Side-chain replacements in a minibinder against a DUF302 domain-containing protein from Niallia

Target sequence: MKYPQKEFNSDLRKLIKNKEKVLTIFMKEYLKKKKPILMEVGLLLEAEFVIEGNDPFIPGYNSSISIGINESEGEPLDIHIIYIWECNCRFLGVPIGRRIPGSKITGELIDEAVEEIEQELTLFLEELVSDCL

Starting binder sequence: HLPLRVRGGGRPEAEYVIAYARLLIRRAEEEPDPAIEAAIRSLLDRLRERYPDDPEVQAFLAEVLQ

Structure prediction before any mutation:
Amino acid sequence: MKYPQKEFNSDLRKLIKNKEKVLTIFMKEYLKKKKPILMEVGLLLEAEFVIEGNDPFIPGYNSSISIGINESEGEPLDIHIIYIWECNCRFLGVPIGRRIPGSKITGELIDEAVEEIEQELTLFLEELVSDCL
Amino acid sequence: HLPLRVRGGGRPEAEYVIAYARLLIRRAEEEPDPAIEAAIRSLLDRLRERYPDDPEVQAFLAEVLQ
């Protein structure tokens, strides 16, 4: 879901912060559950919830889920990143580093619910494990 | 050994490899692990070999080596 700057209000801020909080907790539990399972088949699972920036409404802010898998000997195999909220300054639809005349500030919030995000992460893990056979 | 796979999403491969390296560096800061340290070195080597002229990669490598 895309949000123009005029919709950057207290309700949207609460929605963003609630999703980030819920997903931070979810990722901790997801990693705790999945890490030992992957370890049994020789894979090292690492994951985290990442926030870059201090204010969701300032361009350059983003929040994401990162999940990566290595072989037990340390060789990195794959990474998956799911962006939750991104605030960008855009000119003609292209992200830019600063505000210029004609540019617009927009935000994009993930459409998926936590359950759909979990399914996406699990599919990523299952496809990788299948490819290791 | 299995090859490193980078999933598309309209973003450059270098961006994903940098994110992967950051994930593992933060993990290593919590608890040192030789396997994680080896993975970090592998990702940094991939960045040096495949993206030597990428300004974002050069900035990241300079940051990590400080």
């Amino acid at each position: 879901m895309k949000y123009p700057q005029k919709e950057f209000n207290s309700d949207l801020r609460k929605l963003i912060k609630n999703k980030e909080k819920v997903l931070t907790i979810f990722m901790k539990e997801y990693l705790k559950k999945k890490k030992p399972i992957l370890m049994e088949v020789g894979l090292l699972l690492e994951a985290e919830f990442v926030i870059e920036g201090n204010d969701p409404f300032i361009p350059g802010y983003n929040s994401s889920i990162s999940i990566g898998i290595n072989e037990s000997e340390g060789e990195p195999l794959d990474i998956h990143i799911i962006y939750i909220w991104e605030c960008n300054c855009r000119f003609l639809g292209v992200p830019i580093g600063r505000r210029i005349p004609g540019s617009k500030i927009t935000g994009e919030l993930i459409d998926e619910a936590v359950e759909e995000i979990e399914q996406e992460l699990t599919l990523f893990l299952e496809e990788l494990v299948s490819d290791c056979l | 050994h299995l090859p490193l796979r980078v999933r598309g999403g309209g973003r450059p491969e270098a961006e994903y490899v940098i994110a992967y390296a950051r994930l593992l560096i933060r993990r290593a800061e919590e608890e040192p692990d030789p396997a994680i340290e080896a993975a970090i070195r592998s990702l940094l080597d991939r960045l040096r070999e495949r993206y030597p002229d990428d300004p974002e990669v050069q900035a990241f490598l300079a940051e990590v080596l400080q």

All structures and binding outcomes described here were predicted from models of the complex, not measured.

1. The starting binder served as the template. Changing leucine 2 to methionine and arginine 27 to leucine sent computed binding sharply down. Leu2, in the N-terminal loop, had rested against target Cys132, and Arg27, in the first helix, had formed a salt bridge with target Glu46. The variant could not be placed reliably on the target. Leucine cannot pair with a carboxylate, so the lost charge was a plausible cause.

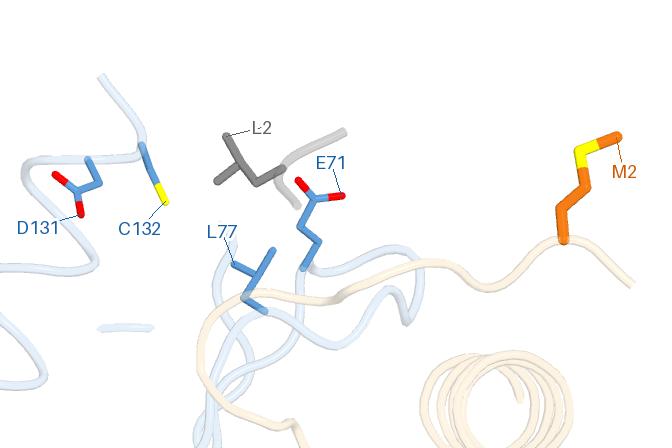
Leucine 2 to methionine, overlaid on the template's pose near target Leu77, Asp131 and Cys132, with the old side chain gray, the new one orange and target residues blue. The close-ups each come from a single predicted structure, whose polar contacts are dashed; the text goes by what most predictions agree on, which may be fewer bonds.

2. Replacing leucine 23 with lysine and alanine 39 with isoleucine was predicted to destabilize the complex. Leu23 had packed along the target strand at Glu46, Ala47 and Glu48, while Ala39, in the second helix, had made a backbone hydrogen bond with target Gly74. No dependable binding mode emerged. Despite the nearby acids, position 23 may have needed nonpolar packing more than a charge.

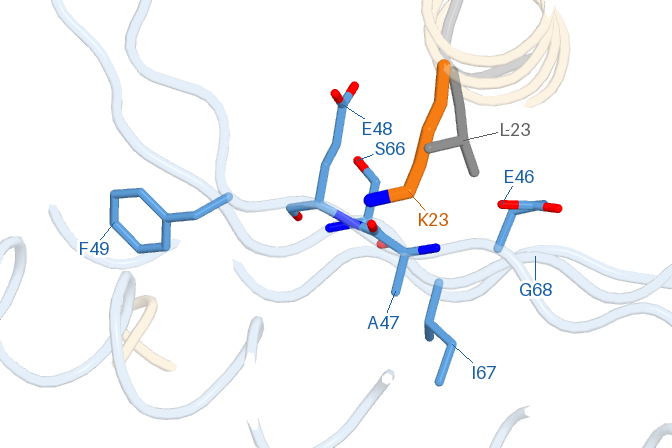
Leucine 23 to lysine, overlaid on the template's pose beside target Glu46, Ala47 and Glu48.

3. With arginine 11 to glutamate and arginine 26 to glutamate, the modelled interface deteriorated severely. Arg11, in a loop, had paired with target Glu86 and lain against Tyr83, and Arg26, in the first helix, had paired with target Glu48. The variant's position was uncertain, but both reversals probably turned attraction into repulsion.

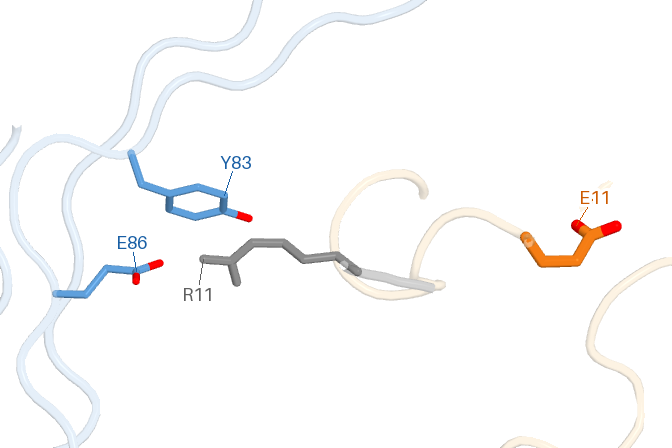
Arginine 11 to glutamate, overlaid on the template's pose near target Tyr83 and Glu86.

4. Tyrosine 20 to histidine, together with alanine 39 to leucine, was predicted to be very harmful. From the first helix, Tyr20 had covered target Gly68, Pro76, Asp78 and Ile79, hydrogen bonding to Asn70 and the nearby backbone. The model found no convincing arrangement for the variant. Histidine's shorter reach may have left that site unfilled, although Leu39 could also have disturbed the fit beside target Gly74.

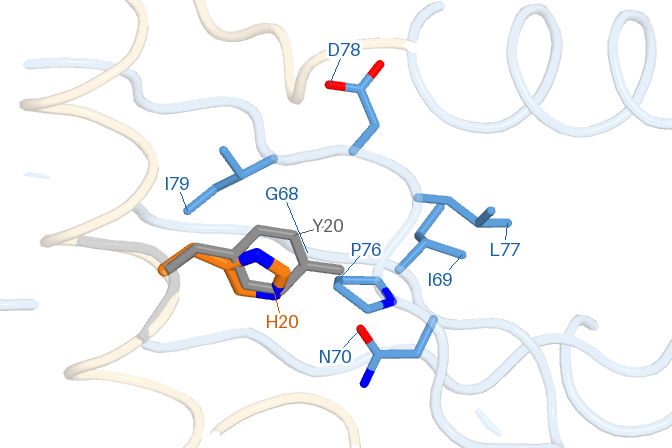
Tyrosine 20 to histidine, overlaid on the template's pose among target Gly68, Asn70, Pro76 and Ile79.

5. Computed binding went up greatly with leucine 2 to threonine and leucine 23 to methionine. Thr2 lay against target Leu77 instead of Cys132. Met23 kept leucine's contacts and also reached target Val50 and Ser66, suggesting that a long, flexible side chain suited this stretch of sheet. Binder Arg5 and Arg7 gained backbone hydrogen bonds with target Ile79, extending the pairing between binder and target strands, though Tyr20 gave up some contacts. This variant became the template.

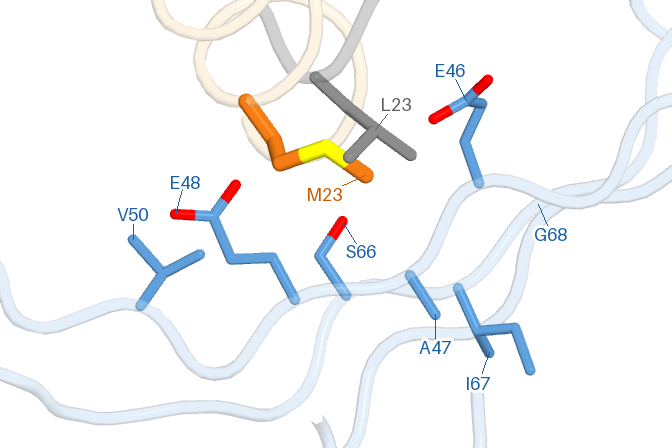
Leucine 23 to methionine, with target Glu46, Ala47, Glu48, Val50 and Ser66.

6. Arginine 5 to lysine and arginine 27 to phenylalanine were together predicted to destabilize the complex strongly. Arg5, in the binder's strand, had formed salt bridges with target Asp78 and Asp131, and Arg27 with target Glu46 and Glu48. No trustworthy pose was obtained. Lysine preserved the charge at position 5, so suspicion fell mainly on the uncharged ring facing the glutamates.

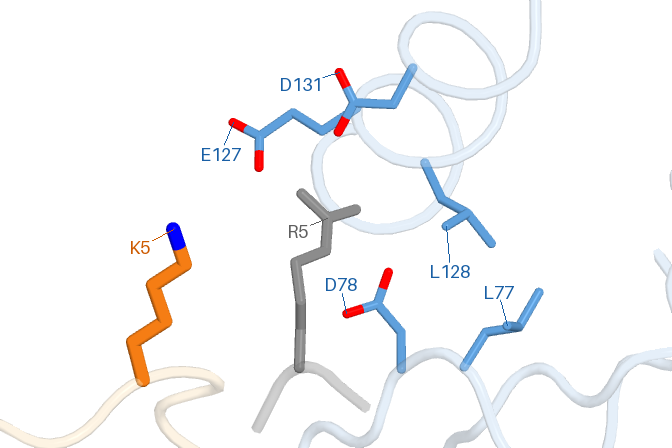
Arginine 5 to lysine, overlaid on the template's pose near target Leu77, Asp78 and Asp131.

7. After leucine 4 was changed to glutamate and arginine 5 to valine, computed binding fell steeply. Loop residue Leu4 had packed along target Pro76 through Ile79, whereas Glu4 held no lasting contact. Val5 only grazed target Ile81, without arginine's salt bridges or backbone bonds, and binder Arg7 lost its bond to target Ile79. The strand pairing seemed to have come apart, perhaps because an acid replaced a hydrophobic anchor near target Asp78.

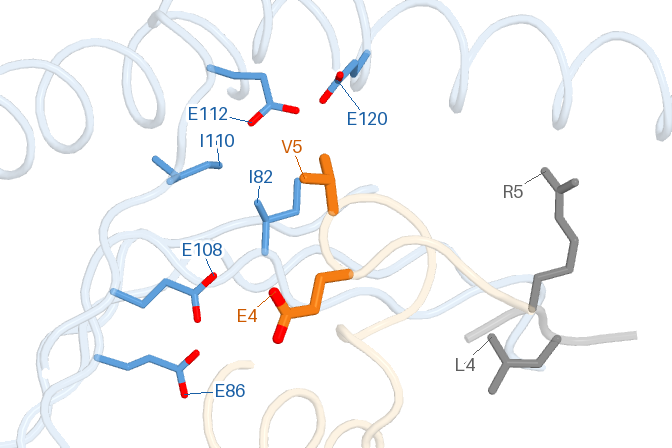
Leucine 4 to glutamate and arginine 5 to valine, with the old binder overlaid on the new pose and target Ile82, Glu86, Ile110 and Glu112 drawn.

8. Changing both arginine 5 and arginine 7 to histidine was predicted to be harmless, though no improvement, and the template was kept. The salt bridges from these strand positions to target Asp78, Glu127 and Asp131 disappeared. However, the backbone bonds to target Leu77 and Ile79 survived, and His7 still packed against target His80 and Phe124. The strand apparently depended more on backbone pairing and packing than on charge.

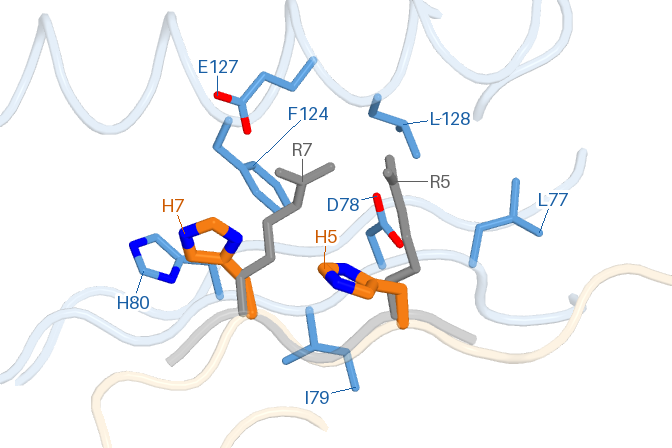
Arginine 5 and arginine 7 to histidine, with target Asp78, Ile79, His80, Phe124 and Glu127.

9. The modelled interface improved with threonine 2 to arginine and alanine 39 to isoleucine. Arg2 exchanged threonine's contact with target Leu77 for a salt bridge to Asp78. Ile39 lacked alanine's backbone bond to target Gly74 but packed against that residue and Asn70. Either the new charge pair or the bulkier side chain could have helped. Both were carried into the template, and the tolerance of Ile39 here pointed to Lys23 as the likelier problem in variant 2.

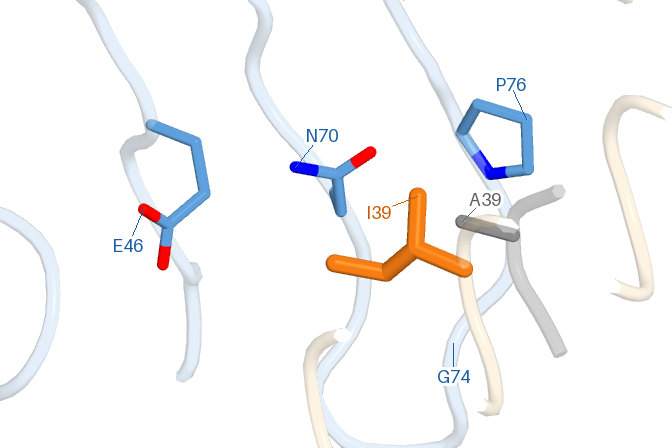
Alanine 39 to isoleucine, beside target Asn70, Gly74 and Pro76.

10. A large drop in computed binding followed arginine 26 to tyrosine and leucine 43 to glutamine. Arg26 had only brushed target Val50 and Glu52 in this template, while Leu43, in the second helix, had rested on target Pro76. The variant had no well-defined placement. Polar glutamine may have covered the proline ring poorly, and tyrosine removed a positive charge from near an acidic surface.

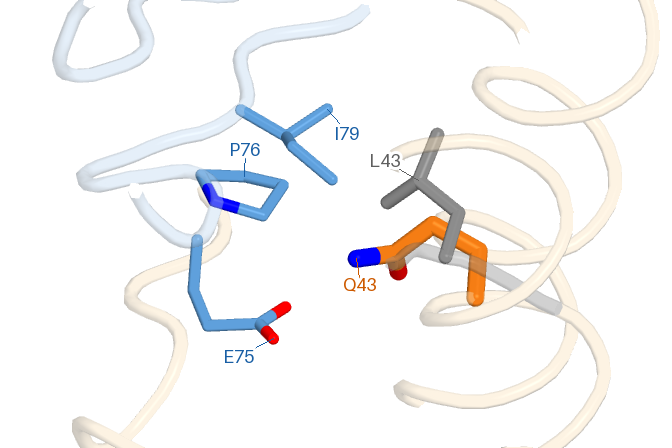
Leucine 43 to glutamine, near target Glu75, Pro76 and Ile79.

11. The pair alanine 38 to lysine and serine 42 to proline was predicted to be harmful. Both sat in the second helix, facing the target loop from Glu73 to Pro76. Lys38, like alanine, made only glancing contact. Pro42 lost serine's hydrogen bond to target Glu75 and its close packing with Pro76. Lacking a backbone amide hydrogen, proline may also have strained the helix.

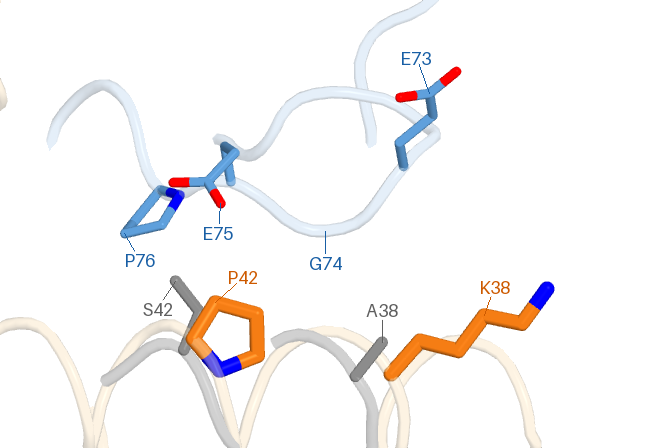
Serine 42 to proline and alanine 38 to lysine, opposite target Glu73, Gly74, Glu75 and Pro76.

12. The modelled interface deteriorated badly on changing leucine 4 to arginine and isoleucine 39 to leucine. Leu39 still touched target Asn70, with Pro76 in place of Gly74, but Arg4 kept none of leucine's packing. The binder shifted, Arg2 and Arg5 lost their salt bridges to target Asp78, and Arg5 lost its backbone bond to target Leu77. Taken with variant 7, this suggested that neither charge could substitute for a hydrophobic residue at position 4.

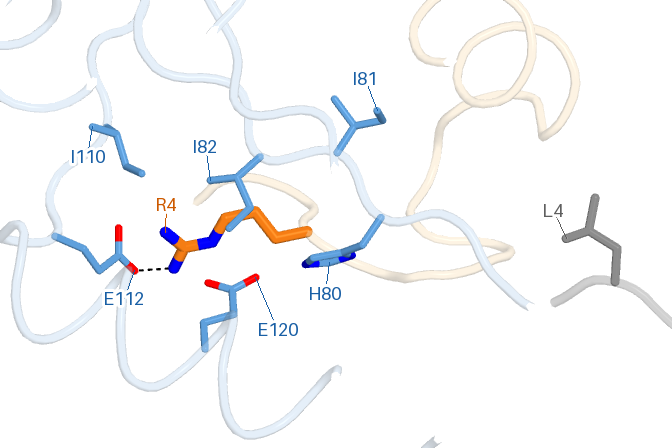
Leucine 4 to arginine, with the old binder overlaid on the new pose and target His80, Ile81, Ile82 and Ile110 drawn.

13. Valine 17 to isoleucine, combined with tyrosine 20 to lysine, lowered computed binding drastically. Val17, in the first helix, had scarcely reached target Ile79. Tyr20 had packed against target Glu46, Ile67, Gly68 and Ile79 and hydrogen bonded to Asn70. With no reliable pose to inspect, the likelier explanation was the loss of a broad ring suited to the space above a glycine.

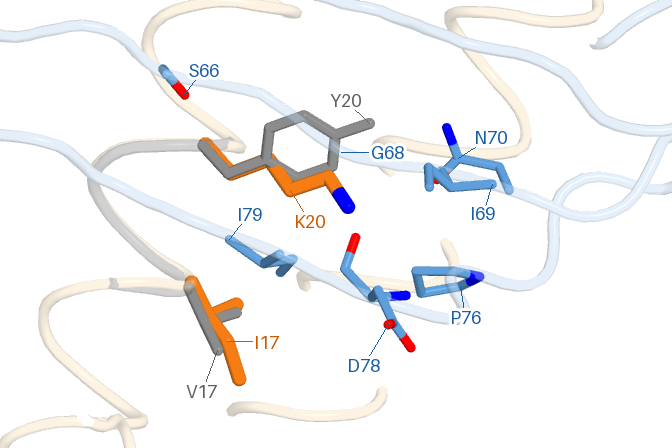
Tyrosine 20 to lysine and valine 17 to isoleucine, overlaid on the template's pose near target Gly68, Asn70 and Ile79.

14. Computed binding went down with methionine 23 to isoleucine and isoleucine 39 to alanine. Ile23 retained target Glu48, Val50 and Ser66 but no longer met Glu46 or Ala47. Ala39 kept target Asn70 and lost Gly74. Both shorter side chains covered less of the target, and new hydrogen bonds from binder Arg7 and Tyr20 apparently did not compensate.

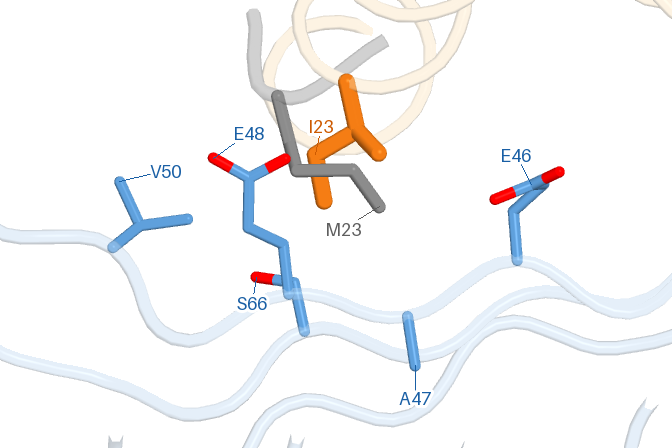
Methionine 23 to isoleucine, with target Glu46, Ala47, Glu48, Val50 and Ser66.

15. Exchanging leucine 4 for phenylalanine and isoleucine 39 for alanine was predicted to destabilize the complex. Phe4 preserved the packing on target Pro76, Leu77 and Ile79, losing only Asp78. Ala39 regained the backbone bond to target Gly74 but did not reach Asn70. These modest changes did not clearly explain the decline, although Ala39 was shared with variant 14.

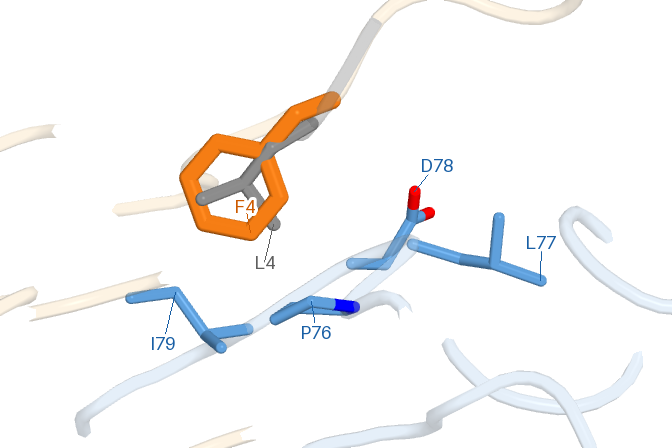
Leucine 4 to phenylalanine, against target Pro76, Leu77, Asp78 and Ile79.

16. Arginine 2 to proline with methionine 23 to leucine was predicted to be highly harmful. Pro2 made no persistent contact where arginine had paired with target Asp78. Leu23 touched target Ala47, Glu48 and Ser66 but missed Glu46 and Val50. The result was consistent with an advantage for methionine's reach, though the lost salt bridge could have mattered as well.

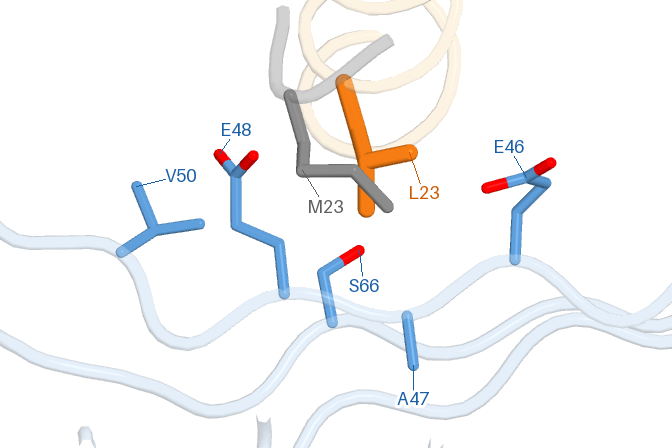
Methionine 23 to leucine, with target Glu46, Ala47, Glu48, Val50 and Ser66.

17. Computed binding rose with tyrosine 16 to asparagine and arginine 27 to lysine. Asn16, in the first helix, kept the contact with target Ile81 and hydrogen bonded to target Tyr83, which binder Glu15 no longer did. Lys27 preserved the salt bridges to target Glu46 and Glu48 without arginine's close approach to target Lys35, possibly easing repulsion. Binder Arg7 also gained a backbone bond to target Ile81. Both replacements were kept.

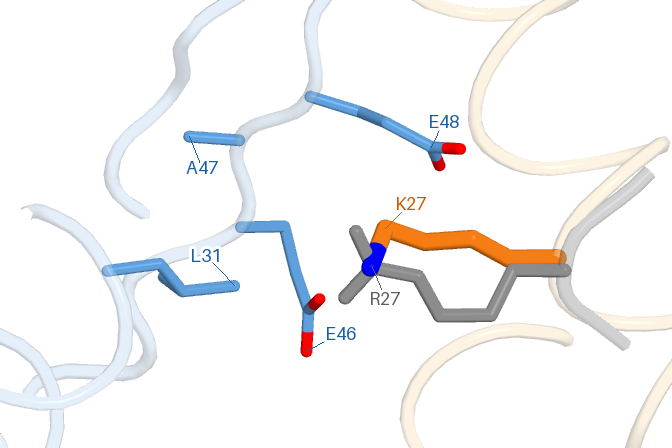
Arginine 27 to lysine, with target Leu31, Glu46, Ala47 and Glu48.

Variant 17 was the best design overall. It carried Arg2, Asn16, Met23, Lys27 and Ile39, had a confidently modelled interface, and was predicted to bind far better than the starting binder.

Final binder sequence: HRPLRVRGGGRPEAENVIAYARMLIRKAEEEPDPAIEAIIRSLLDRLRERYPDDPEVQAFLAEVLQ

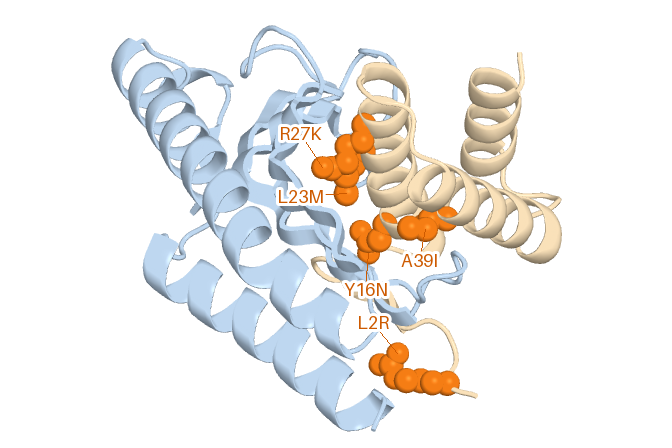
The final complex, with the target pale blue, the binder pale orange and side chains that differ from the start as orange spheres.

Because replacements came in pairs, individual preferences remain inferences. The predictions favored a binder strand whose backbone at positions 5 and 7 paired with target Leu77, Ile79 and Ile81, anchored by a hydrophobic residue, preferably leucine, at position 4. Histidine could stand in for the strand's arginines. On the first helix they favored tyrosine at 20 over target Gly68, and methionine at 23 spanning target Glu46 to Val50, with asparagine accepted at 16 beside target Tyr83. On the second helix they favored isoleucine at 39, serine at 42 and leucine at 43 against the target's Asn70 to Pro76 segment.

Around this packing, the acidic target was predicted to prefer positive side chains: binder Arg2 near Asp78, Arg11 near Glu86, Arg26 near Glu48, and Lys27 between Glu46 and Glu48. The models argued against acids at 11 and 26, nonpolar residues at 27, charges at the packing positions 4, 20 and 23, proline at 2 or 42, and any replacement that disrupted the strand pairing.